**Computed recognition of a phytoplasma lipoyl-binding domain by an antibody Fv**

The target is a lipoyl-binding domain-containing protein from Candidatus Phytoplasma phoenicium, and the sequence considered here may be one domain of it. The binder is an antibody Fv, a heavy-chain variable domain paired with a light-chain variable domain. Structures and binding effects alike are computational predictions; nothing here has been measured.

Target sequence: MSQQIKFYEVVEGISEGTIISFKVKVGDTVQEGDSIVSIETDKVEVEIPSPQTGVITSILAKEGQVVQVGDLLAEIE

Starting binder: VH: QVQLVQSGGGVVQPRRSLRLSCAASGFSFSDNYIHWVRQAPGKGLEWVAVINGPYDKTYYADSVKGRFTVSRDNSKNTLYLQMNSLRAEDTSVYYCARFFRFKDSGSGISIRGGTWGQGTLVTVSS VL: QPVLTQPPSASGSPGQRVTISCSGSSSNIGSSGVNWYQQLPGTAPKLLIYSNNKRPSGVPDRFSGSKSGTSASLAISGLQSEDEAVYYCAAADSSLSYGIVFGGGTKLTVL

Predicted complex (target, then binder):
């Protein structure tokens, strides 16, 4: 079952962040809740969790990239 | 501005059904986690359910599992709580609330609730 | 029964400091940041503290929070009559997918 991993609003009032590092690469198997990517926001550094158990099929953003809420970061199984 | 506006509610008899609504404005709930939290008269807060807006996954407290269902209508930016097989102990003010969930390097998993609906009273009485 | 334990009541005089405790377990407070909510009569809860000790914008610095092990504390200094409310602690719990556990609430009376 294929799913998109998005940057979602993690802190009220924060609509953007900067990709610090991906914790996974294409082909990795992850469990639901595993950290996929670390993002720095104005107030906190946060980690976006995997929405499901599966295999990472694509990485759609780059380290250092500024992303907005709703932007695609990765895809899974 | 960010708002959650609730509707529905009322007095119903045991084992009947009721549907509550929660309309969002100022944000898309497809990018957010929206919870239902209830409060029995004179009692504390009790978590009921959540929809993971980005991935459309729902999770329920054991006390309501199998009886309550969360659903949504994206075209209306509205969330629903379908409450079936109602019991006297379901009598509560029901809140929808936007909570933020994140992992913080210093605190572990953190949840921050910033926007609550105004609350809707459901009374289950014969 | 609430998952987190709070005293049912607390009191203090204007200008004093009051502390409200919250006790949990390794599956919740021990592994989760703790939130505190203020609920005035007839209103929805309002966030005072998140991630143990952080204040959202607009919350006065006389509200502070702390956590040690599986226990948390909300302190209110310079107590004012408008602080009379019910206060709830909350946390994630590892046994609940995305769920929240709450304390039973502490009714604060300002004398």
């Amino acid at each position: 079952m294929s799913q998109q991993i998005k940057f979602y609003e993690v802190v009220e009032g924060i609509s953007e962040g900067t990709i610090i590092s991906f914790k996974v690469k294409v082909g990795d198997t992850v469990q639901e809740g595993d950290s996929i990517v670390s993002i720095e926001t104005d107030k906190v550094e946060v980690e976006i969790p995997s929405p499901q158990t599966g295999v990472i099929t694509s990485i759609l953003a780059k380290e250092g990239q500024v992303v907005q809420v709703g932007d695609l970061l990765a895809e899974i199984e | 501005q960010v708002q959650l506006v609730q509707s529905g509610g009322g007095v119903v008899q045991p084992r009947r059904s009721l549907r509550l609504s929660c309309a969002a404005s100022g944000f898309s709930f497809s990018d957010n986690y929206i919870h239902w939290v209830r409060q029995a008269p004179g009692k504390g807060l009790e978590w009921v359910a959540v929809i993971n807006g980005p991935y459309d996954k729902t999770y329920y407290a054991d006390s309501v599992k199998g009886r309550f269902t969360v659903s949504r209508d994206n075209s209306k930016n509205t969330l629903y709580l379908q409450m079936n097989s109602l019991r006297a102990e379901d009598t509560s003010v029901y809140y929808c609330a936007r909570f933020f969930r994140f992992k913080d390097s210093g605190s572990g998993i953190s949840i921050r609730g910033g926007t609550w609906g105004q609350g809707t009273l459901v009374t289950v009485s014969s | 029964q609430p998952v987190l334990t709070q005293p049912p009541s607390a009191s203090g005089s204007p200008g004093q400091r009051v502390t409200i405790s919250c006790s949990g377990s390794s599956s919740n407070i021990g592994s989760s940041g703790v939130n505190w909510y203020q609920q005035l009569p007839g209103t929805a809860p309002k966030l005072l503290i998140y991630s143990n000790n952080k204040r959202p914008s607009g919350v006065p610095d006389r509200f502070s929070g702390s956590k040690s092990g599986t226990s948390a504390s909300l302190a209110i200094s310079g107590l004012q009559s408008e602080d009379e409310a019910v206060y709830y602690c909350a946390a994630a719990d590892s046994s609940l997918s995305y769920g929240i556990v709450f304390g039973g609430g502490t009714k604060l009376t300002v004398l």

Residues are numbered sequentially along each chain as shown. The site on the target combines strand residues (Gln3 to Lys6, Glu45 to Glu47, and Pro49) with surrounding loops (Phe7 to Glu12, Glu32 to Ser35, Val44, Pro51, Val69 and Gly70). It is rich in acidic side chains, among them Glu9, Glu12, Glu32, Asp34, Glu45 and Glu47, with Lys6 as its one basic residue. Between the charges lie smaller nonpolar patches, including Ile5, Val10, Val11 and Val46.

The first design carries heavy-chain Asp31Asn, in CDR-H1. The starting binder has no reliably modelled placement on the target, so the contacts of Asp31 cannot be stated. Asp31Asn on the target: probable improvement, and a large one, making this design the current lead. Asn31 hydrogen-bonds to target Lys6, pairs backbone to backbone with Glu9 and lies against Val69. Removing a negative charge close to Glu9 plausibly helps.

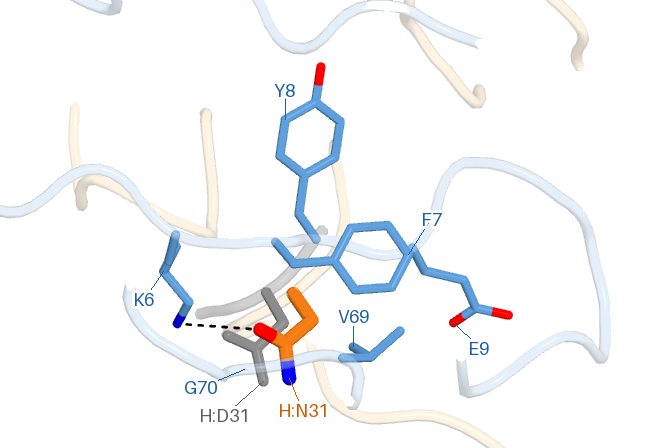
Heavy-chain Asp31Asn, with the old side chain in gray, the new one in orange and target residues, including Lys6, Glu9 and Val69, in blue. Each close-up shows one of several predicted models, with close polar atoms joined by dashes; the text counts only contacts that most of the models share.

The next design combines heavy-chain Tyr33Thr (CDR-H1), heavy-chain Arg98Gln (CDR-H3) and light-chain Tyr98Phe (CDR-L3). In the current lead, Tyr33 rests on target Tyr8, Arg98 forms salt bridges with Glu9 and Glu12, and light-chain Tyr98 hydrogen-bonds to Glu32. Once the Tyr33Thr/Arg98Gln/Tyr98Phe variant is adopted, the binder is predicted to bind the target far more loosely, and the current lead stands. No dependable placement remains. Loss of the positive charge facing two glutamates may contribute, but the three substitutions cannot be separated.

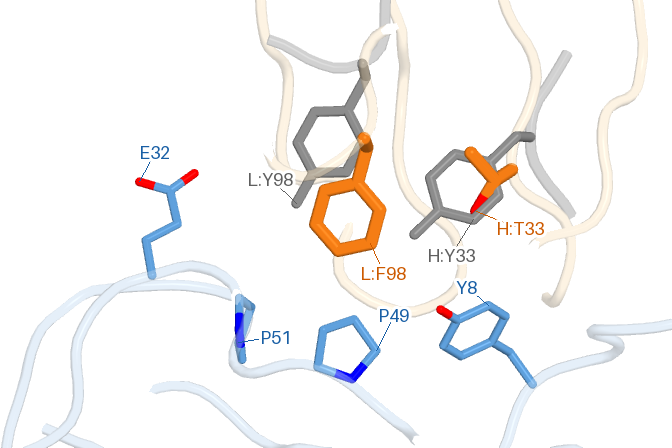
Light-chain Tyr98Phe and heavy-chain Tyr33Thr, shown with target residues Tyr8, Glu32, Pro49 and Pro51.

Three heavy-chain substitutions follow together: Ser30Thr and Asn32Leu in CDR-H1, and Phe100Tyr in CDR-H3. The backbone of Ser30 hydrogen-bonds to target Lys6, Asn32 hydrogen-bonds to and packs against Glu9, and Phe100 covers the stretch from Glu9 to Glu12. The short version for Ser30Thr/Asn32Leu/Phe100Tyr: likely much worse binding, so the lead is unchanged. The model again loses a trustworthy pose. Leucine cannot replace the side-chain hydrogen bond of Asn32, which is one possible cause among three.

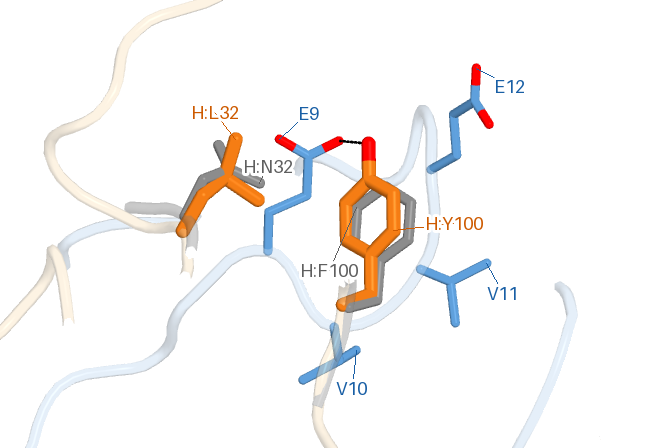
Heavy-chain Phe100Tyr and Asn32Leu, shown with target residues Glu9, Val10, Val11 and Glu12.

Heavy-chain Tyr33Phe now tests position 33 alone. Tyr33 touches target Tyr8 through packing, with no hydrogen bond listed for its hydroxyl. Predicted effect on affinity, Tyr33Phe: beneficial, and the substitution is carried forward into a new current lead. Phe33 keeps the packing on Tyr8. The aromatic ring appears to be the useful part of this side chain, and the hydroxyl dispensable.

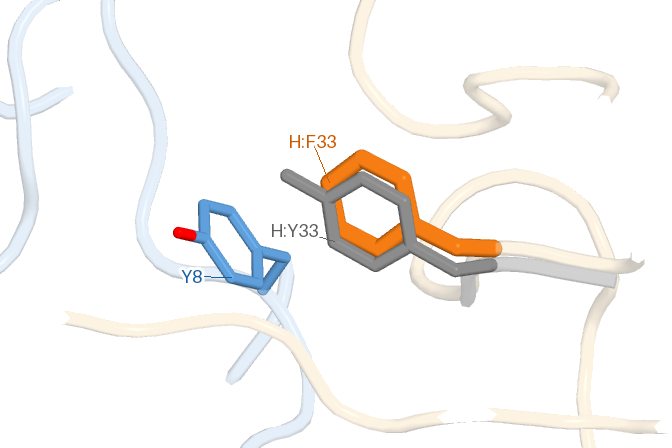
Heavy-chain Tyr33Phe, shown with target residue Tyr8.

Heavy-chain Thr115His lies near the end of CDR-H3, where Thr115 makes only marginal contact with target Glu12. Following Thr115His, the complex with the target is predicted to be less stable, and the substitution is dropped. Yet His115 gains a hydrogen bond to Glu12 and packs against it. The contacts therefore do not explain the loss; the larger side chain may carry a cost that they do not show.

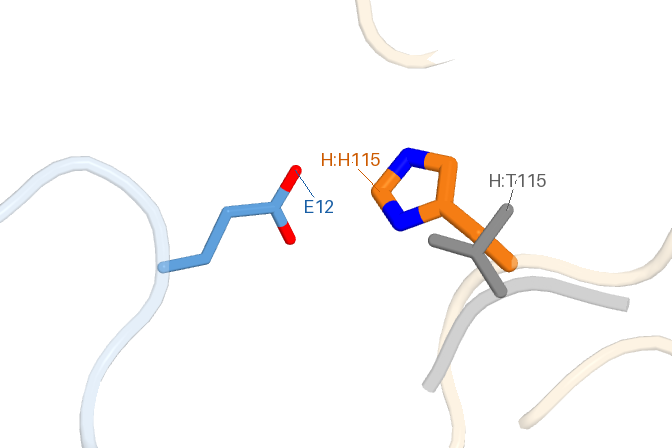
Heavy-chain Thr115His, shown with target residue Glu12.

Heavy-chain Asp104Leu changes a CDR-H3 residue with no lasting contact to the target. The predicted outcome of Asp104Leu for engagement of the target is essentially no change, and the lead keeps Asp104. Leu104 only grazes Glu45, Val46 and Glu47. Removing a negative charge beside two glutamates might be expected to help, but so slight a contact offers little to gain.

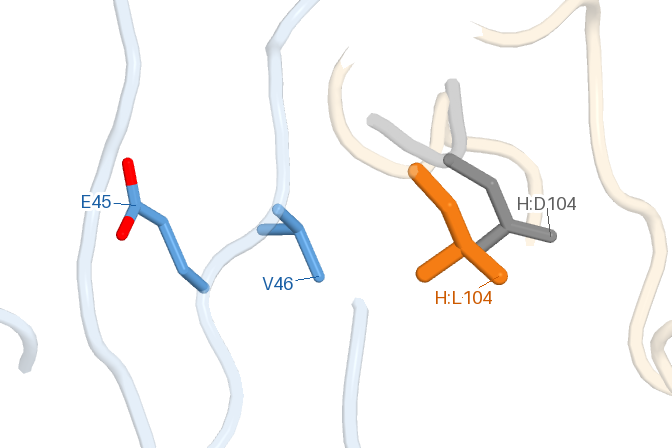
Heavy-chain Asp104Leu, shown with target residues Glu45 and Val46.

Heavy-chain Arg112Ile is also in CDR-H3, where Arg112 lightly touches target Val10 and Val11. Arg112Ile on the target: probable impairment, and Arg112 is retained. Ile112 has no lasting contact. Elsewhere, heavy-chain Lys57 gains a hydrogen bond to the backbone of Pro51, and Phe102 gains packing on Val11. These gains do not offset the predicted loss, whose cause the contacts leave open.

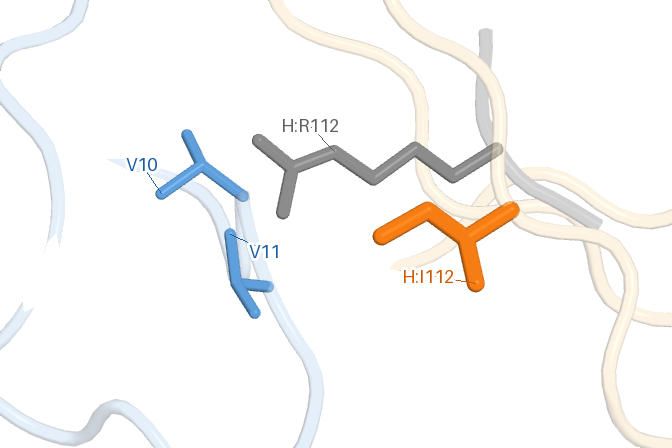
Heavy-chain Arg112Ile, shown with target residues Val10 and Val11.

The next design joins heavy-chain Tyr55Ser (CDR-H2), heavy-chain Arg98Pro and light-chain Tyr98Gln. Tyr55 packs against target Gln3, Ile5 and Pro51, and its side chain hydrogen-bonds to the backbone of Lys6. Arg98 holds its salt bridges with Glu9 and Glu12, while light-chain Tyr98 now skims Glu32 and Pro51. Once the Tyr55Ser/Arg98Pro/Tyr98Gln variant is adopted, the binder is predicted to bind the target far more loosely, and the lead stays put. No secure pose survives. Serine is too small to cover what Tyr55 covers, and proline carries no charge, though neither can be singled out.

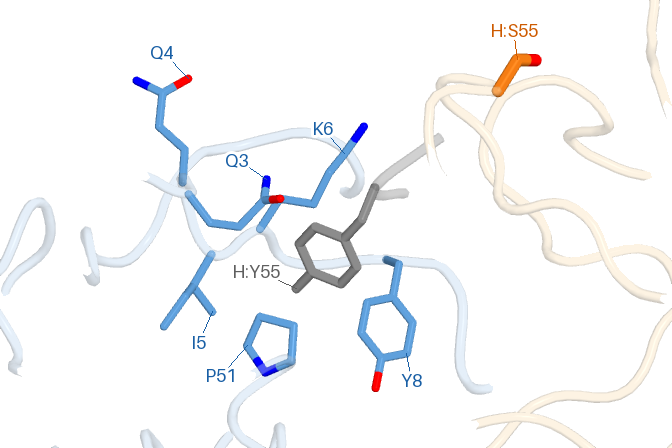
Heavy-chain Tyr55Ser, with the variant laid onto the earlier design's pose beside target residues including Gln3, Ile5, Lys6 and Pro51.

Heavy-chain Ser28Thr sits at the edge of CDR-H1, and Ser28 has no steady contact with the target. The short version for Ser28Thr: likely no real change in binding, and serine is kept. Thr28 makes no steady contact either. A small polar residue replaces another away from the interface, which fits the neutral prediction.

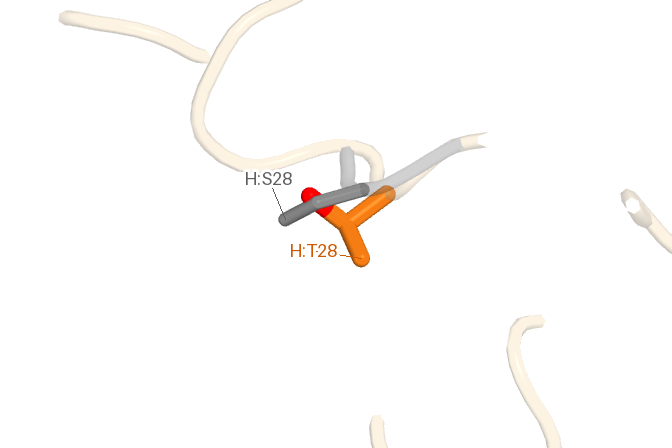
Heavy-chain Ser28Thr, with no target residue close enough to be drawn.

Light-chain Ser97Thr, in CDR-L3, alters a residue that only brushes target Glu32. Predicted effect on affinity, Ser97Thr: strongly detrimental, so Ser97 remains. Thr97 loses that faint contact, and heavy-chain Lys103 loses its hydrogen bond to the backbone of Gly33. The extra methyl group may disturb the neighbouring loops, but the listed contacts do not fully account for so large an effect.

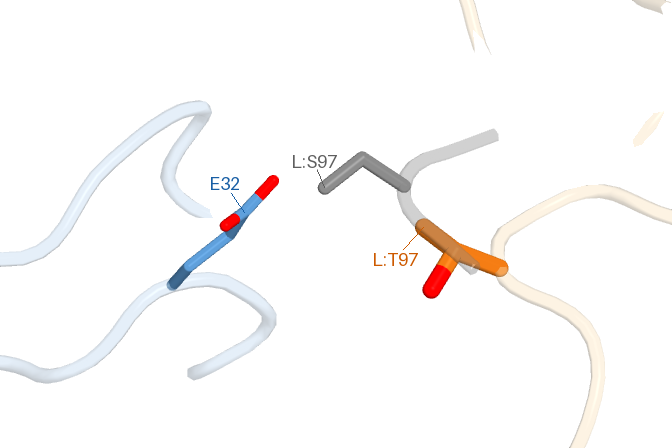
Light-chain Ser97Thr, shown with target residue Glu32.

Asp104Leu returns in a design with heavy-chain Arg112Asn and light-chain Ser32Tyr (CDR-L1). In the lead, Asp104 and light-chain Ser32 have no steady contacts, and Arg112 only grazes Val10 and Val11. Following Asp104Leu/Arg112Asn/Ser32Tyr, the complex with the target is predicted to be more stable, and all three substitutions enter the new current lead. Leu104 lightly touches Val44, Glu45 and Val46, whereas Asn112 and light-chain Tyr32 make no steady contact. Lys103 even loses its packing on Glu47. The contacts do not explain the gain, and it cannot be assigned to any one substitution.

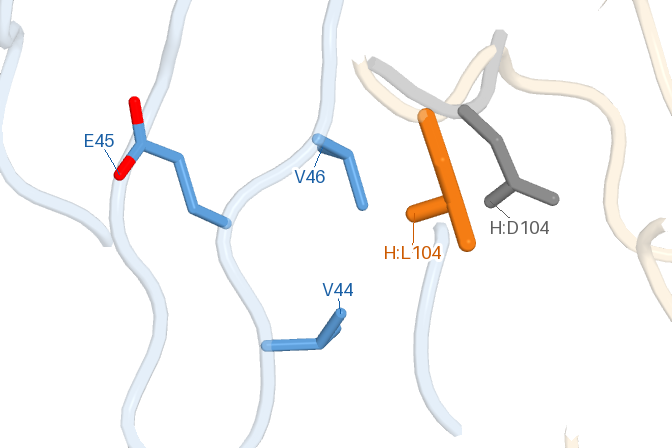
Heavy-chain Asp104Leu, shown with target residues Val44, Glu45 and Val46.

Heavy-chain Tyr55Glu tests position 55 by itself. Tyr55 still packs on target Gln3, Ile5 and Pro51 and hydrogen-bonds to the backbone of Lys6. The predicted outcome of Tyr55Glu for engagement of the target is a large loss, and Tyr55 stays. Glu55 has no steady contact, and contacts from heavy-chain Val2 to Glu12, Ser30 to Lys6 and Asn32 to Glu9 disappear too. A charged, nonaromatic side chain is probably a poor substitute on this largely uncharged patch.

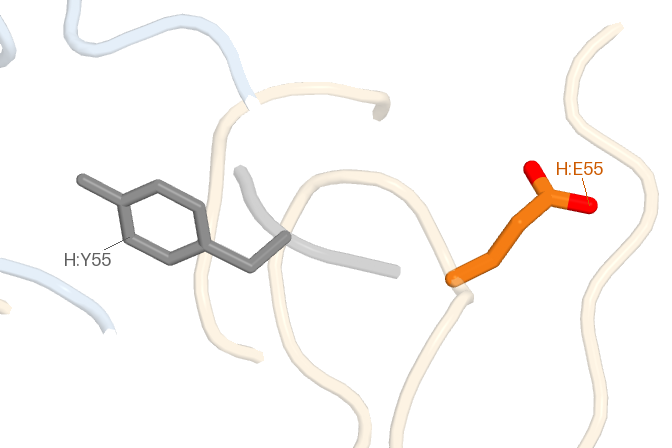
Heavy-chain Tyr55Glu, with the old binder laid onto the new pose and no target residue close enough to be drawn.

Heavy-chain Phe102Leu concerns a CDR-H3 residue that packs on target Val10 and Val46. Phe102Leu on the target: probable wash, and phenylalanine is kept. Leu102 packs on Val11 and Val46. Lys103 gains packing on Glu47 but loses its hydrogen bonds to Gly33 and Ser35, and Val2 leaves Glu12. Both side chains are nonpolar, which probably lets either serve against the valines.

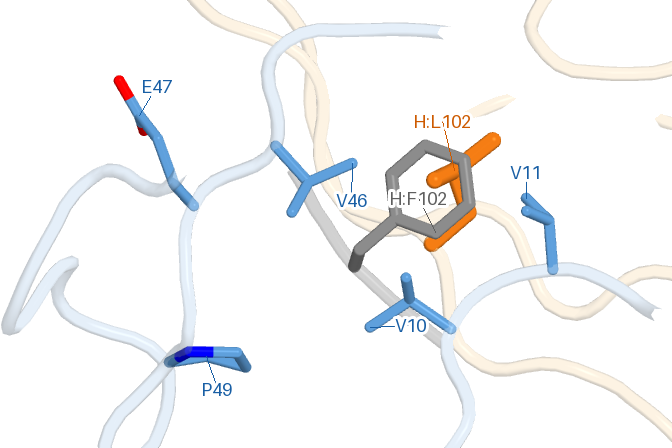
Heavy-chain Phe102Leu, shown with target residues including Val10, Val11 and Val46.

Heavy-chain Ile109Thr replaces a CDR-H3 side chain that packs on target Gly33 and Pro49. Once the Ile109Thr variant is adopted, the binder is predicted to bind the target more loosely, and Ile109 is retained. Thr109 keeps only a faint touch on the same two residues, despite new packing of Tyr55 on Tyr8 and Arg101 on Pro49. The smaller, more polar side chain likely fills this nonpolar contact less well.

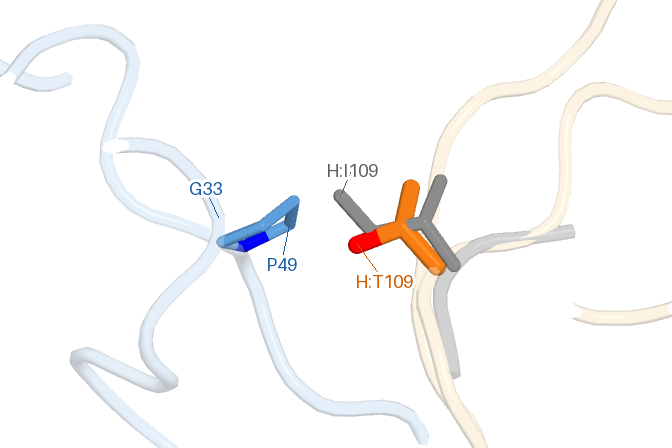
Heavy-chain Ile109Thr, shown with target residues Gly33 and Pro49.

Heavy-chain Lys103Ile removes a charge from CDR-H3. The side chain of Lys103 hydrogen-bonds to the backbone of target Gly33, the residue also hydrogen-bonds to Ser35, and its backbone pairs with that of Glu47. The short version for Lys103Ile: likely little change in binding, and lysine stays in the lead. Ile103 preserves the backbone pairing and packs on Ser35, Glu47 and Pro49, while light-chain Ser97 gains a hydrogen bond to Glu32. Nonpolar packing may compensate for the lost hydrogen bonds.

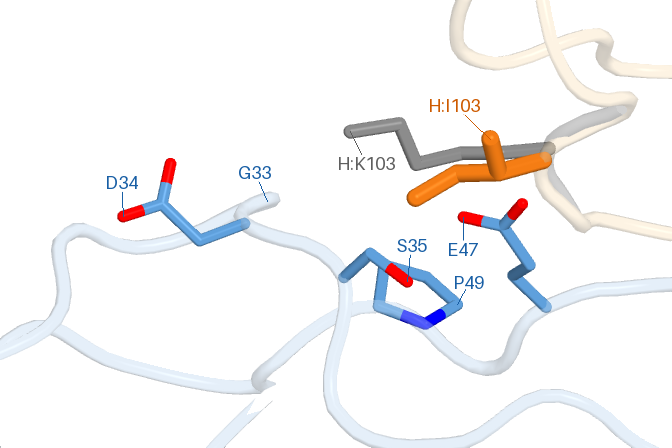
Heavy-chain Lys103Ile, shown with target residues including Gly33, Ser35, Glu47 and Pro49.

Three asparagines then enter CDR-H3 together: heavy-chain Arg98Asn/Lys103Asn/Ser105Asn. Arg98 bridges Glu9 and Glu12, Lys103 has the contacts just described, and Ser105 barely meets Glu47. Predicted effect on affinity, Arg98Asn/Lys103Asn/Ser105Asn: severely detrimental, and none is adopted. The pose is no longer reliable. Two positive charges are lost opposite an acidic surface, a plausible but unisolated cause.

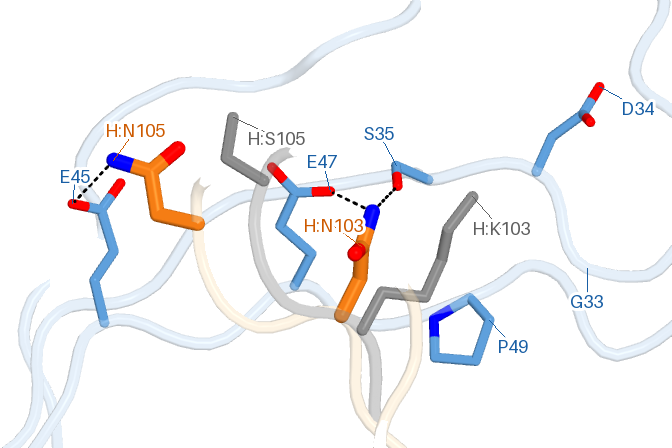
Heavy-chain Lys103Asn and Ser105Asn, shown with target residues including Gly33, Ser35, Glu45 and Glu47.

The next design carries heavy-chain Asn31Phe (CDR-H1), Pro54Ile (CDR-H2) and Phe100Arg (CDR-H3). Asn31 contacts target Lys6, Glu9 and Val69, Pro54 packs on Lys6 and Tyr8, and Phe100 lies over Glu9 to Glu12. Following Asn31Phe/Pro54Ile/Phe100Arg, the complex with the target is predicted to be far less stable, and the lead is untouched. No convincing pose is found. Phe31 cannot make the side-chain hydrogen bond available to asparagine, but the shares of the three changes remain unknown.

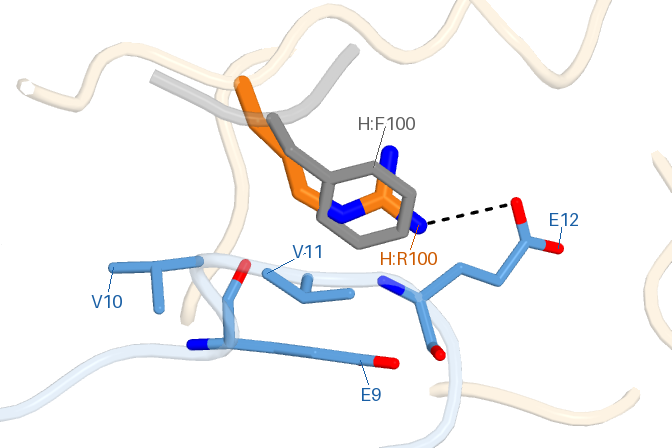
Heavy-chain Phe100Arg, shown with target residues Glu9, Val10, Val11 and Glu12.

Heavy-chain Arg101Lys is a charge-preserving substitution in CDR-H3, where the backbone of Arg101 hydrogen-bonds to target Tyr8. The predicted outcome of Arg101Lys for engagement of the target is a large loss, and Arg101 remains. Lys101 keeps that hydrogen bond and adds packing on Pro49, but Val2 loses Glu12, Asn31 loses its hydrogen bond to Lys6, and Asn32 loses its packing on Glu9. Positive charge alone evidently does not suffice in the model; why the other contacts fail is unclear.

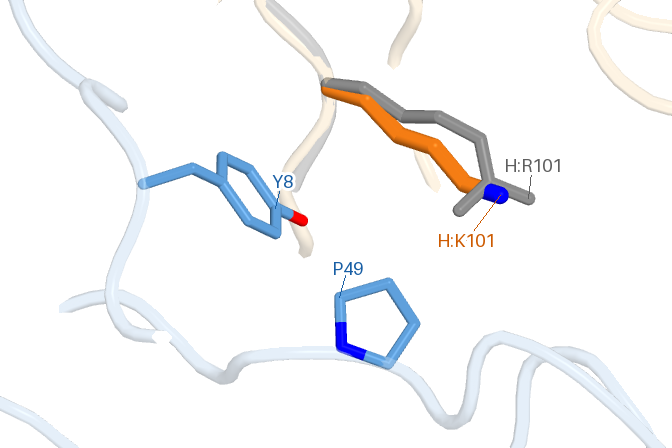
Heavy-chain Arg101Lys, shown with target residues Tyr8 and Pro49.

The best design overall is therefore the lead established by Asp104Leu/Arg112Asn/Ser32Tyr, which also carries heavy-chain Asp31Asn and Tyr33Phe. It is predicted to bind far better than the starting binder.

Final binder: VH: QVQLVQSGGGVVQPRRSLRLSCAASGFSFSNNFIHWVRQAPGKGLEWVAVINGPYDKTYYADSVKGRFTVSRDNSKNTLYLQMNSLRAEDTSVYYCARFFRFKLSGSGISINGGTWGQGTLVTVSS VL: QPVLTQPPSASGSPGQRVTISCSGSSSNIGSYGVNWYQQLPGTAPKLLIYSNNKRPSGVPDRFSGSKSGTSASLAISGLQSEDEAVYYCAAADSSLSYGIVFGGGTKLTVL

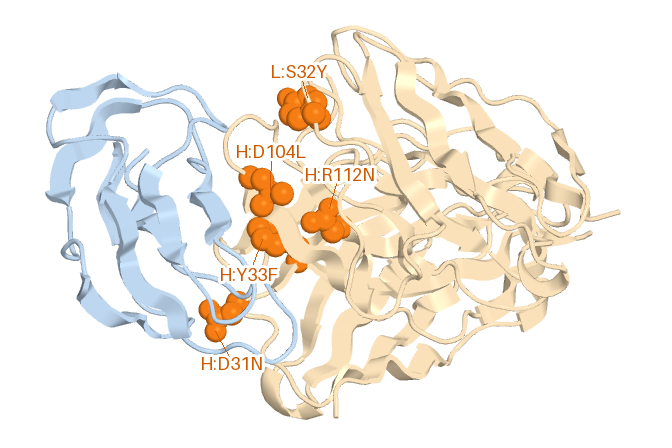
The whole final complex, with the target in pale blue, the binder in pale orange and the side chains that differ from the start as orange spheres.

Taken together, the predictions favor a binder whose heavy chain does most of the work. In CDR-H1, position 31 favors a neutral, hydrogen-bonding asparagine over aspartate, and position 33 an aromatic ring on target Tyr8, with phenylalanine preferred to tyrosine. In CDR-H2, position 55 calls for tyrosine, since glutamate alone is strongly disfavored and serine fails in a combination. In CDR-H3, Arg98 faces Glu9 and Glu12, and every design that removes its charge fares far worse, though always alongside other changes. Phe100 covers the Glu9 to Glu12 stretch, and its replacements likewise fail only in company. Arg101 is not interchangeable with lysine. Position 102 accepts phenylalanine or leucine, position 103 accepts lysine or isoleucine, and position 109 favors isoleucine over threonine. Outside the heavy chain, light-chain Ser97 is best left alone, although its contacts are faint. What to avoid, on this evidence, is negative charge at positions 31 and 55, loss of the aromatic ring at 55, and the assumption that an added contact means better binding: Thr115His gains contacts and is still predicted to be worse.